# Tuning a helical minibinder against a LiaF-related protein

A lone tyrosine marks one side of the binding site on this LiaF-related protein from Alteromonadaceae. The rest of the site is mostly helical and mixes greasy side chains with charged ones. The starting binder had 70 residues and engaged it with two helices.

Target sequence: MPVILEDRPIEQVKEEVIDILVHNYSHAIISNEAFERRLDNVISATTNQQMMDQIADLDGRPDPDLQKQKEEHFSVNYANEPTEDTETLVNVLGSSDRTGQWTAPKEIRVYTFLGGAKIDFTDARFSSPNTVVKIFSVLGGDNIYVPENVNVVSKAVCVLGSSENAAPSIASRQAPTITIEGVMILSSLEIKVKTKIKEKLMAFANEMKAMFTGDSIR

Starting binder: SNDEIIRKIEILMMVLQRLQRAQYQLKQDLARAEKAGDKKKAKRLREQIKKMNELMKRLFRKMMKLVAQL

Folding the sequences together gives this model.
């Protein structure tokens, strides 16, 4: 039974419409100008009807669920080799960080006395489905950045300070979990989702640049 | 807003990936047309592949302009 158009997930309709536009363009059924104009309209669209209007006149209208091109699997970076179970960060009148591509151990302990820690999980590899961050801070400021596909549980206790968790804990149950525990005195803790859009774009740009410069039709 | 810009960027990435895949399929069709000696079909495929390259370059530049606004 078909789901009525307005009830379909907008991202699913968008993918279907784009698939149809690319198909008709690649087979020269619509011109470059028509493709670009219709694509601009899809990008600007706020309703499913606005998107479907862009393909209303195209031949061979596909099913709403146009043969799943690929099952978009939930992707989580796990370390392939054993790592240390615990890592300790000590900050006395200073700061420390963990950013970039690093392997997160099962437990991270942070001791801060005037200073702060920055722990960025957005490109990290997880050694365990459960990572515990134990924070003991006095007069400090700690920042934790997480990707969109992890669950965060904060059990930290703040005394005359603040703790803010702006990360959603609604990822799939198979996603890794980051649990924050500990005590913060006259300190702040901020947990934020950090989107890695610029790094994804740089990797994609390098692939496309190689394709354009490596166009060896010779 | 940044959320809207990011959404547009993600759509353009999806489109570029789809075009890349479609172009790969056309390159396979071109190889078959060349082996079959079908010069007319091979010429049409070469022209379409070239147009797709130019389109992908324009869309890539548009995407990178949006990235610069973040």
């Amino acid at each position: 039974m078909p789901v009525i158009l307005e009830d379909r997930p907008i991202e699913q309709v968008k993918e279907e419409v784009i698939d149809i536009l690319v198909h008709n363009y690649s087979h020269a059924i619509i011109s470059n100008e028509a493709f670009e104009r219709r694509l601009d309209n899809v990008i600007s669209a706020t309703t499913n009807q606005q998107m479907m209007d862009q393909i209303a006149d195209l031949d061979g209208r596909p099913d709403p669920d146009l043969q799943k091109q690929k099952e978009e699997h939930f992707s989580v970076n796990y370390a392939n080799e054993p790592t240390e179970d615990t890592e300790t960060l000590v900050n006395v009148l200073g700061s420390s960080d963990r950013t970039g591509q690093w392997t997160a151990p099962k437990e991270i302990r942070v001791y801060t006395f005037l200073g702060g820690a920055k722990i960025d999980f957005t490109d990290a590899r997880f050694s365990s489905p459960n990572t515990v961050v134990k924070i003991f801070s006095v007069l400090g400021g700690d920042n934790i950045y997480v990707p969109e596909n992890v669950n965060v549980v904060s059990k930290a206790v703040c005394v005359l300070g603040s703790s803010e968790n702006a990360a959603p804990s609604i990822a799939s149950r198979q996603a890794p979990t980051i649990t924050i525990e500990g005590v913060m005195i006259l300190s702040s803790l901020e947990i934020k989702v950090k989107t890695k859009i610029k790094e994804k774009l740089m990797a994609f740009a390098n692939e496309m640049k190689a394709m354009f410069t490596g166009d060896s039709i010779r | 807003s940044n959320d809207e810009i990011i959404r547009k960027i993600e759509i353009l990435m999806m489109v570029l990936q789809r075009l890349q895949r479609a172009q790969y399929q056309l390159k396979q069709d071109l190889a078959r047309a060349e082996k079959a000696g079908d010069k007319k079909k091979a010429k049409r495929l070469r022209e379409q592949i070239k147009k797709m390259n130019e389109l992908m370059k324009r869309l890539f530049r548009k995407m990178m302009k949006l990235v610069a606004q973040l």

All structures and binding effects here were computed with a model, and none was measured. A script chose the substitutions, and each design was built on and compared with the incumbent, the best design up to that point.

## The polar edges

Q17H/K51E left predicted binding about where it started. Binder Q17 had rested against target F204, which histidine only grazed. At binder position 51, a backbone hydrogen bond to target Y25 gave way to faint contact with Y25 and N32. Reversing the charge there made little apparent difference, and the starting binder remained the incumbent.

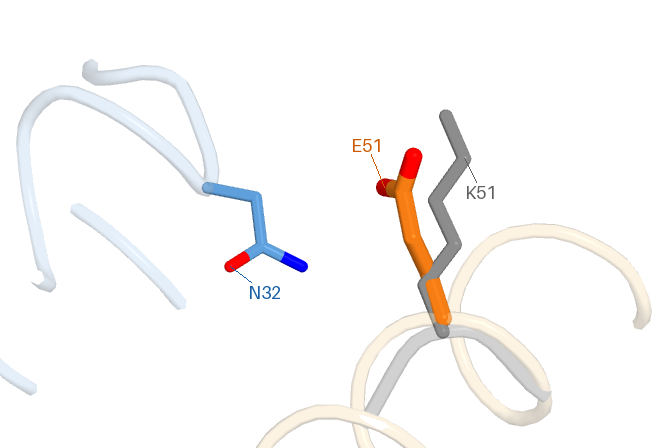
K51E near target N32, with the old binder laid onto the new pose and, as in all close-ups, the old side chain gray, the new one orange and target residues blue. The close-ups each come from a single predicted structure, whose polar contacts are dashed; the text counts only contacts that most of the models share.

N53D/K62R was a better predicted binder and became the incumbent. Binder position 53 only brushed target F212, before and after, while R62 kept the salt bridge that lysine had made with target D40. Arginine's flat guanidinium group pairs well with a carboxylate, which may have helped. Still, the unchanged contacts do not explain the gain, and neither substitution can claim it alone.

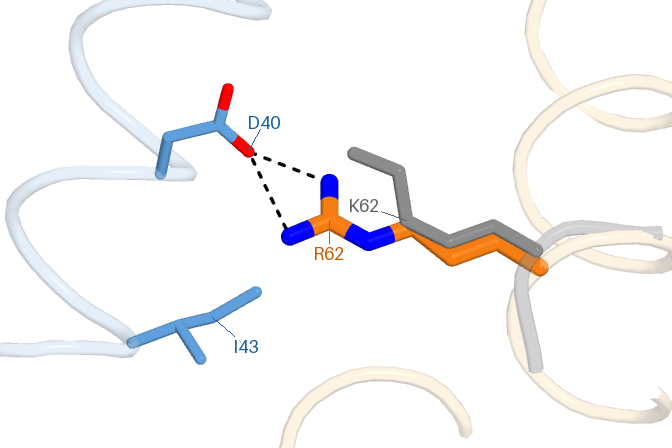
K62R with target D40 and I43.

## The hydrophobic contacts around target L201 and Y25

I9F/R58K made no appreciable difference to predicted binding and was dropped. Binder F9 lay against target L201 as isoleucine had, and K58 preserved the salt bridge to target E36. The binder moved, however, drawing its M13 away from target L201 and its L16 and Q17 away from F204. Both replacements kept the old chemistry, which may be why the rearrangement was tolerated.

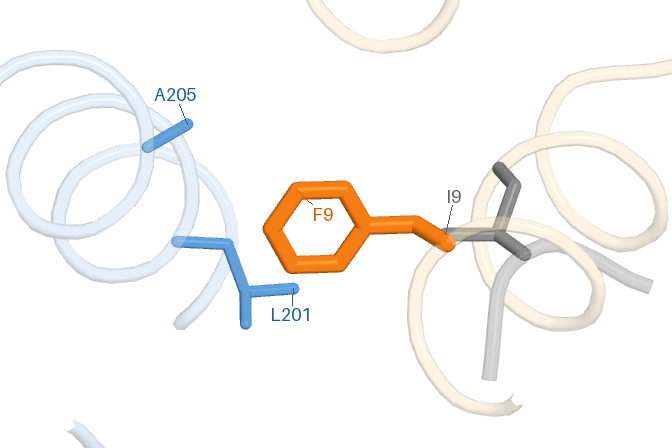
I9F beside target L201 and A205.

With I9W/L55A, predicted binding again held level, so neither was kept. The bulky binder W9 gave up target L201 and only skimmed K198. Binder L55 had reached target Y25, F35 and E36, whereas alanine reached just Y25. The binder settled differently, and a new hydrogen bond from its R58 to target N32 may have offset some lost packing.

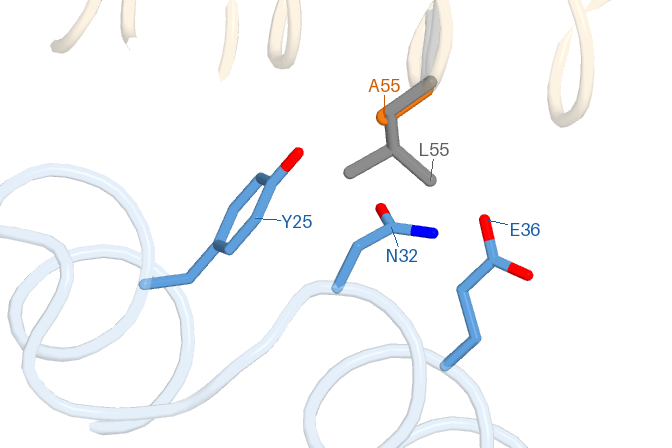
L55A with target Y25, N32 and E36, the old binder laid onto the new pose.

L19Y/L26V was a far poorer predicted binder and was discarded. Binder L19 had nestled among target V22, Y25 and F35, but tyrosine left that cluster and lay against M211 instead. Binder V26 still touched target S26, as leucine had. The likeliest reading is that a long ring with a polar tip could not fit where leucine sat, although the paired change prevents a firm assignment.

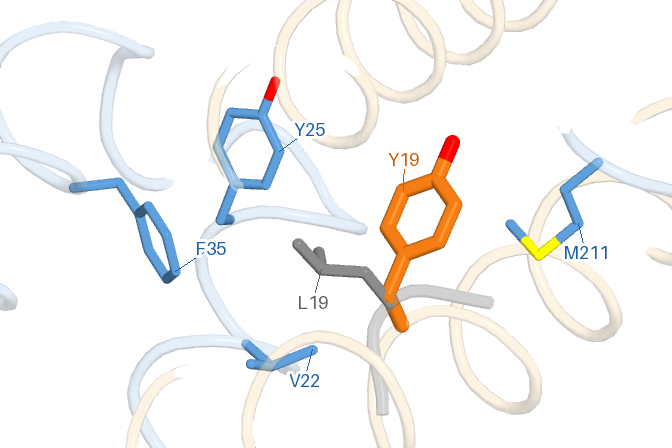
L19Y among target V22, Y25, F35 and M211.

## Along the binder's first helix

Predicted binding was stronger with I11T/M14Y, and both substitutions joined the incumbent. The smaller binder T11 stayed against target K14 but let go of I43. Binder M14 had touched target E15 and I18; tyrosine kept these and extended to D19 and K70, hydrogen bonding with both. A ring ending in a hydroxyl suits such a boundary between greasy and charged surface.

Elsewhere, binder I6 and E10 met target I197, and binder R21 formed a salt bridge with target D65. The gain belonged to the pair and could not be traced to any one contact.

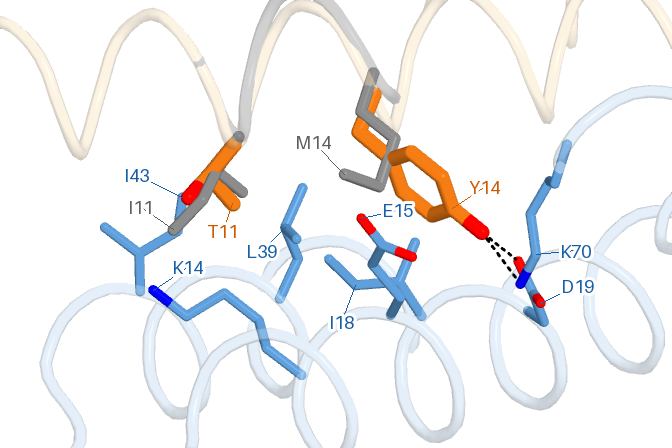
M14Y and I11T with target K14, E15, I18, D19, I43 and K70.

M13I/V15I was about as good a predicted binder as the incumbent, which stayed. Binder M13 had stretched across target K200, L201 and F204, while the shorter, branched isoleucine found no lasting partner. Binder I15 added target I43 to the I18 and L39 that valine had touched. As the binder repositioned, its I6, I9 and E10 also lost hold around target I197 and L201, so gains on one side perhaps balanced losses on the other.

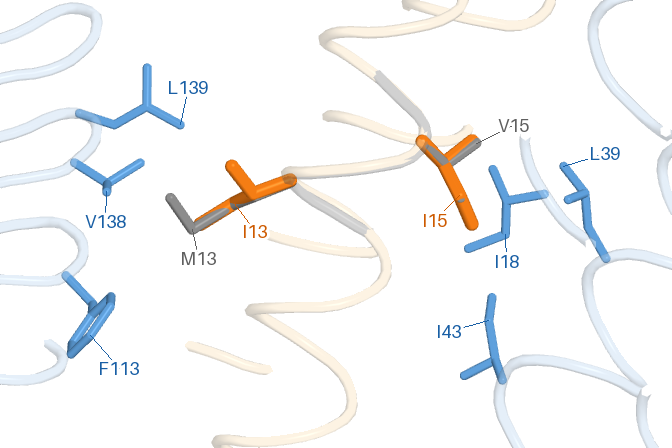
V15I and M13I with target residues including I18, L39 and I43, the old binder laid onto the new pose.

L16I/F60W brought no real change in predicted binding and was not retained. Binder I16 met target F204 and M208 just as leucine had. On the second helix, binder W60 kept target A205 and M208 but traded F212 for F204. This hydrophobic surface seemed able to take a larger ring without rewarding it.

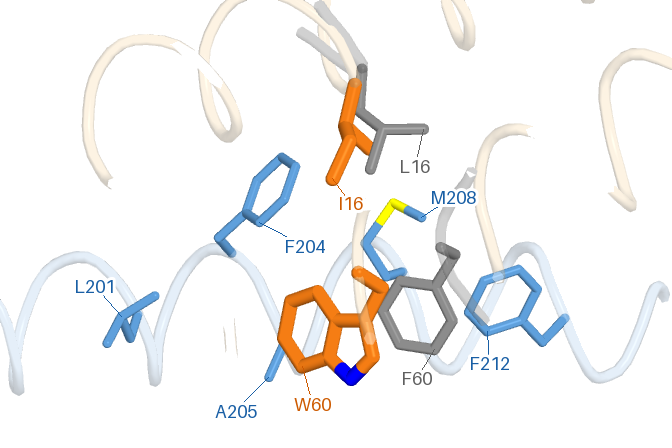
F60W and L16I with target L201, F204, A205, M208 and F212.

Q17D/R62N also came out even in predicted binding, leaving the incumbent in place. Binder D17 lost glutamine's contact with target F204, and N62, short and uncharged, lost the salt bridge to target D40. That bridge therefore appeared dispensable in this design, a reason for caution in crediting the earlier gain to arginine. The contacts do not show what, if anything, compensated.

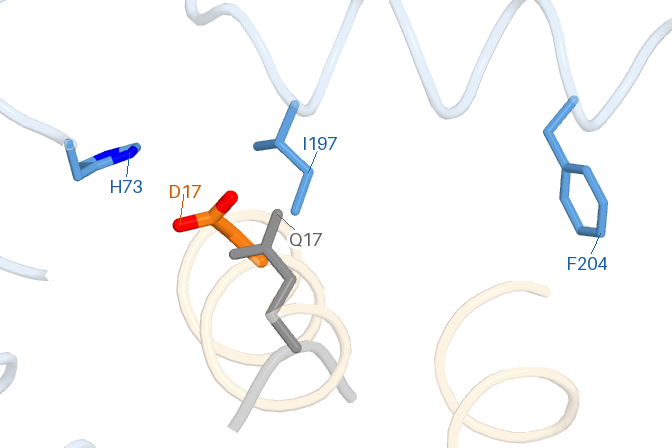
Q17D near target H73, I197 and F204.

For I6M/M13Y, predicted binding was essentially unchanged, and the pair was set aside. Binder M6 took over isoleucine's contact with target I197. Binder Y13 touched only target F204, where the flexible methionine had also reached K200 and L201. Position 13 thus looked tolerant of differently shaped side chains.

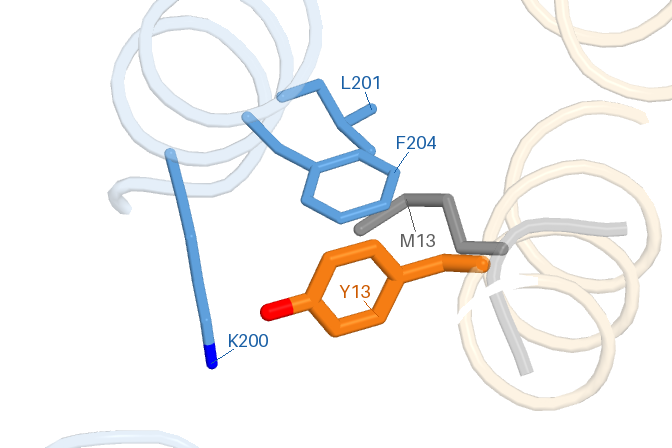
M13Y with target K200, L201 and F204.

## The target's F204 face and the rim near S26

L16F/K51R was neither a better nor a poorer predicted binder, and it was not adopted. Binder F16 spread beyond target F204 and M208 to M211 and F212, while R51 remained as marginal to target Y25 and N32 as lysine had been. Meanwhile binder Q17 lost target F204 and binder M56 lost M211. The larger ring may simply have taken over surface that its neighbors had covered.

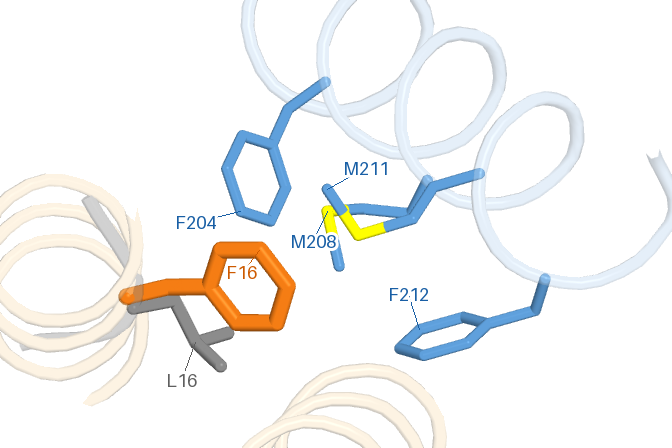
L16F against target F204, M208, M211 and F212.

Q17E/L26N matched the incumbent in predicted binding without displacing it. Binder E17 made only glancing contact with target F204, against which glutamine had rested. Binder N26 replaced leucine's nonpolar contact with a hydrogen bond to the backbone of target S26. An amide suits exposed backbone, but it must shed water to bond there, which may leave little net gain.

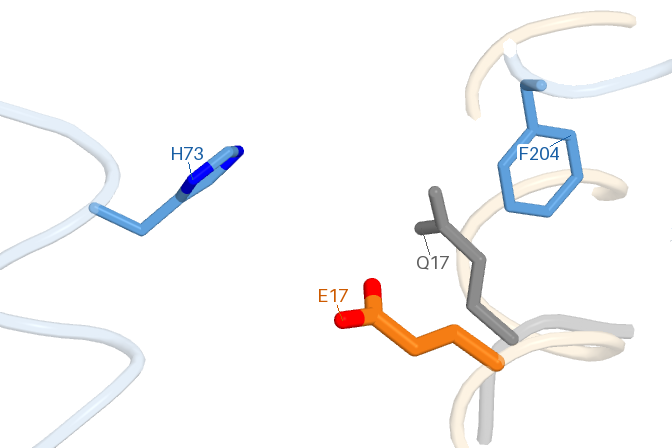
Q17E near target H73 and F204.

Predicted binding stayed much the same with M56F/L70I, and neither was carried forward. Binder M56 had lain against target M211 and F212, whereas phenylalanine touched M208 instead, plausibly exchanging one greasy contact for another. The binder's last residue, position 70, had no persistent target partner as either leucine or isoleucine.

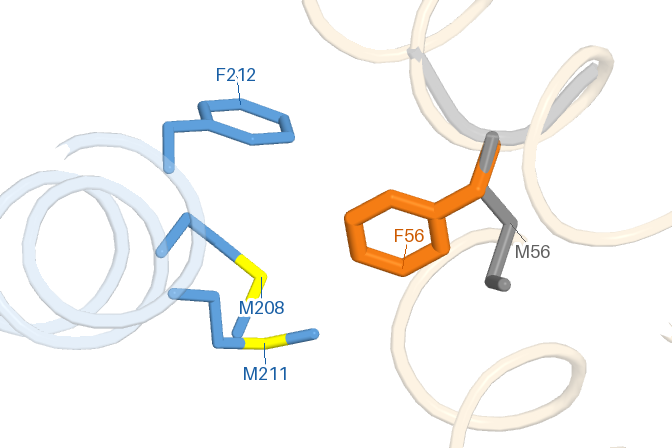
M56F with target M208, M211 and F212.

L26T/K51Y gave a comparable predicted binder, so the incumbent stood. Binder T26 only skimmed target S26, loosening the contact that leucine had made. Binder Y51 hydrogen bonded to target Y25, where lysine had by then been only weakly in touch. That bond used the binder's backbone, so it said little in favor of the ring itself.

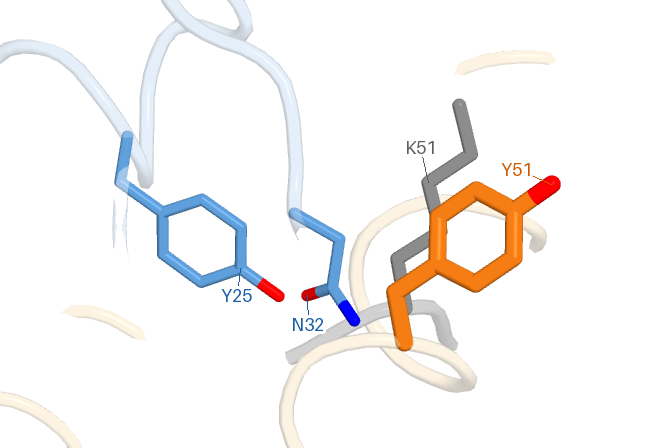
K51Y beside target Y25 and N32.

## The target helix from E15 to Y25

Y14L/K39T left predicted binding roughly unchanged and was passed over. Binder L14 kept target E15 and I18 but lost tyrosine's hydrogen bonds to D19 and K70. Binder position 39 stayed clear of the target throughout. New contacts, including a salt bridge from binder R18 to target E15, may have compensated, but the tyrosine did not appear essential.

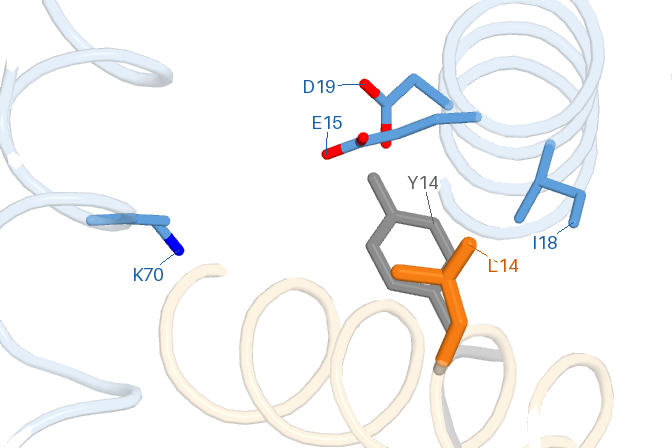
Y14L with target E15, I18, D19 and K70.

E10D/Y14F likewise tied the incumbent in predicted binding and was not kept. Binder D10 swapped glutamate's contact with target I197 for a salt bridge with K200. Binder F14, lacking the hydroxyl, touched only target E15 and I18. The hydrogen bonds had again gone at no evident cost, so either they added little or other contacts made up for them.

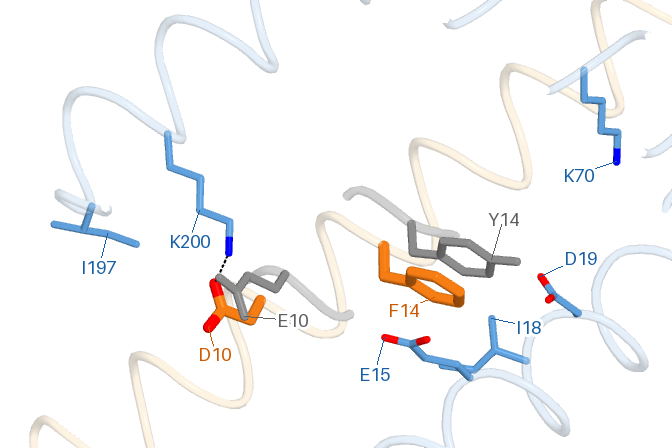
Y14F and E10D with target E15, I18, D19, K70, I197 and K200.

L16A/L55A produced no clear change in predicted binding, and both leucines stayed in the incumbent. Binder A16 held target F204 but lost M208, while A55 held target Y25 but lost F35 and E36. As in the earlier L55A design, the binder moved and its R58 hydrogen bonded to target N32. Removing this much hydrophobic bulk would usually be costly, and the contacts only partly explain the tolerance.

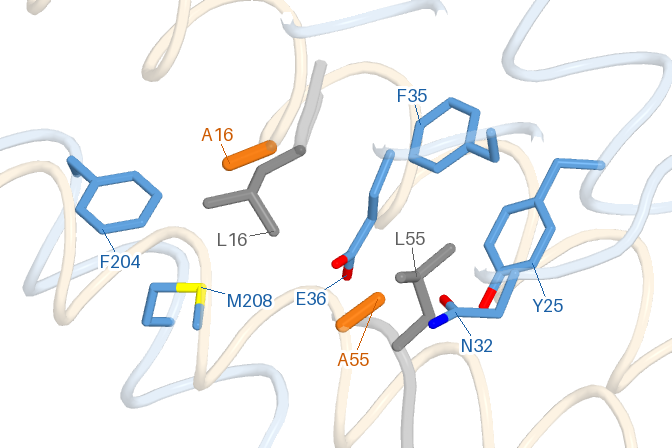
L55A and L16A with target Y25, N32, F35, E36, F204 and M208, the old binder laid onto the new pose.

L19I/K51E was an equivalent predicted binder and did not replace the incumbent. Binder I19 remained against target V22 and F35, though it lost Y25, and E51 was as peripheral to target Y25 and N32 as lysine. Unlike tyrosine, isoleucine stayed in the cluster, suggesting that occupying it mattered more than touching every member.

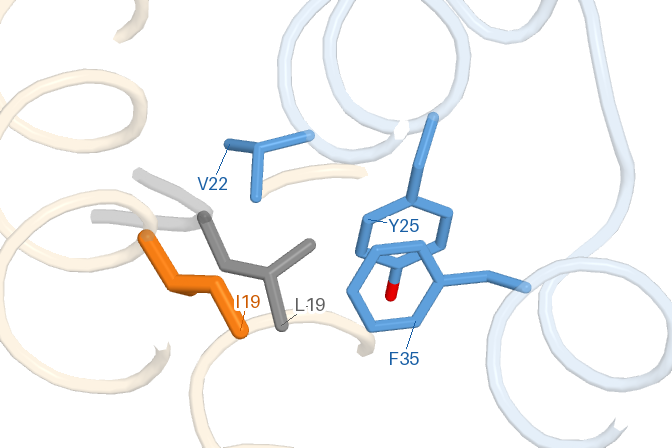
L19I among target V22, Y25 and F35.

## The interface as a whole

The best design was the starting binder with I11T/M14Y/N53D/K62R. It was a better predicted binder than the start, and its interface was modelled with confidence.

Final binder: SNDEIIRKIETLMYVLQRLQRAQYQLKQDLARAEKAGDKKKAKRLREQIKKMDELMKRLFRRMMKLVAQL

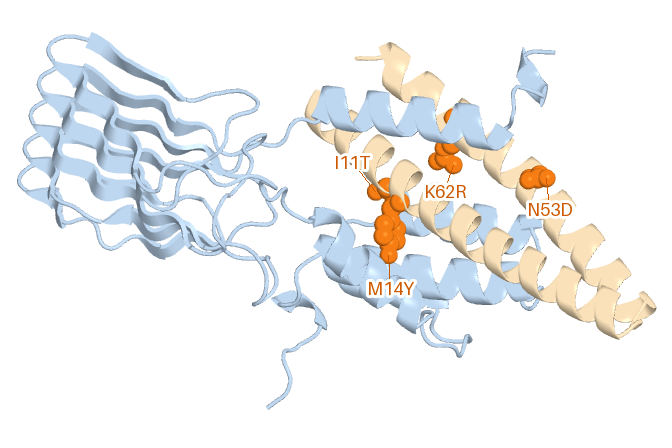
The final complex, with the target pale blue, the binder pale orange and the side chains that differ from the start as orange spheres.

The predictions favored a compact aliphatic residue, leucine or isoleucine, at binder position 19, seated against target V22 and F35. Tyrosine there is the main thing to avoid. It was not tested alone, but its partner position 26 accepted asparagine and threonine, making L19Y the likelier cause of the large predicted loss.

Around that position, the modelled interface rested on two hydrophobic surfaces. Binder L12, V15, L55 and L59 covered target I18, Y25, F35, L39 and I43. Binder I9, M13, L16, M56, F60 and M63 covered the helix running from target L201 to F212. Nonpolar side chains suited both, but the positions tested were forgiving about size, and larger rings brought no predicted advantage.

At the edges, the predictions favored T11 together with Y14, and D53 together with R62. Position 14 consistently offered nonpolar surface to target E15 and I18, with its hydroxyl apparently optional. Basic residues at binder positions 21, 58 and 62 complemented target D65, E36 and D40, though designs lacking the D65 or D40 bridge held their level. Binder positions 17 and 51 accepted varied side chains. Overall, the predictions favored a snug aliphatic fit beside target V22 and F35, broad hydrophobic coverage around it, and a rim with room for varied polar chemistry.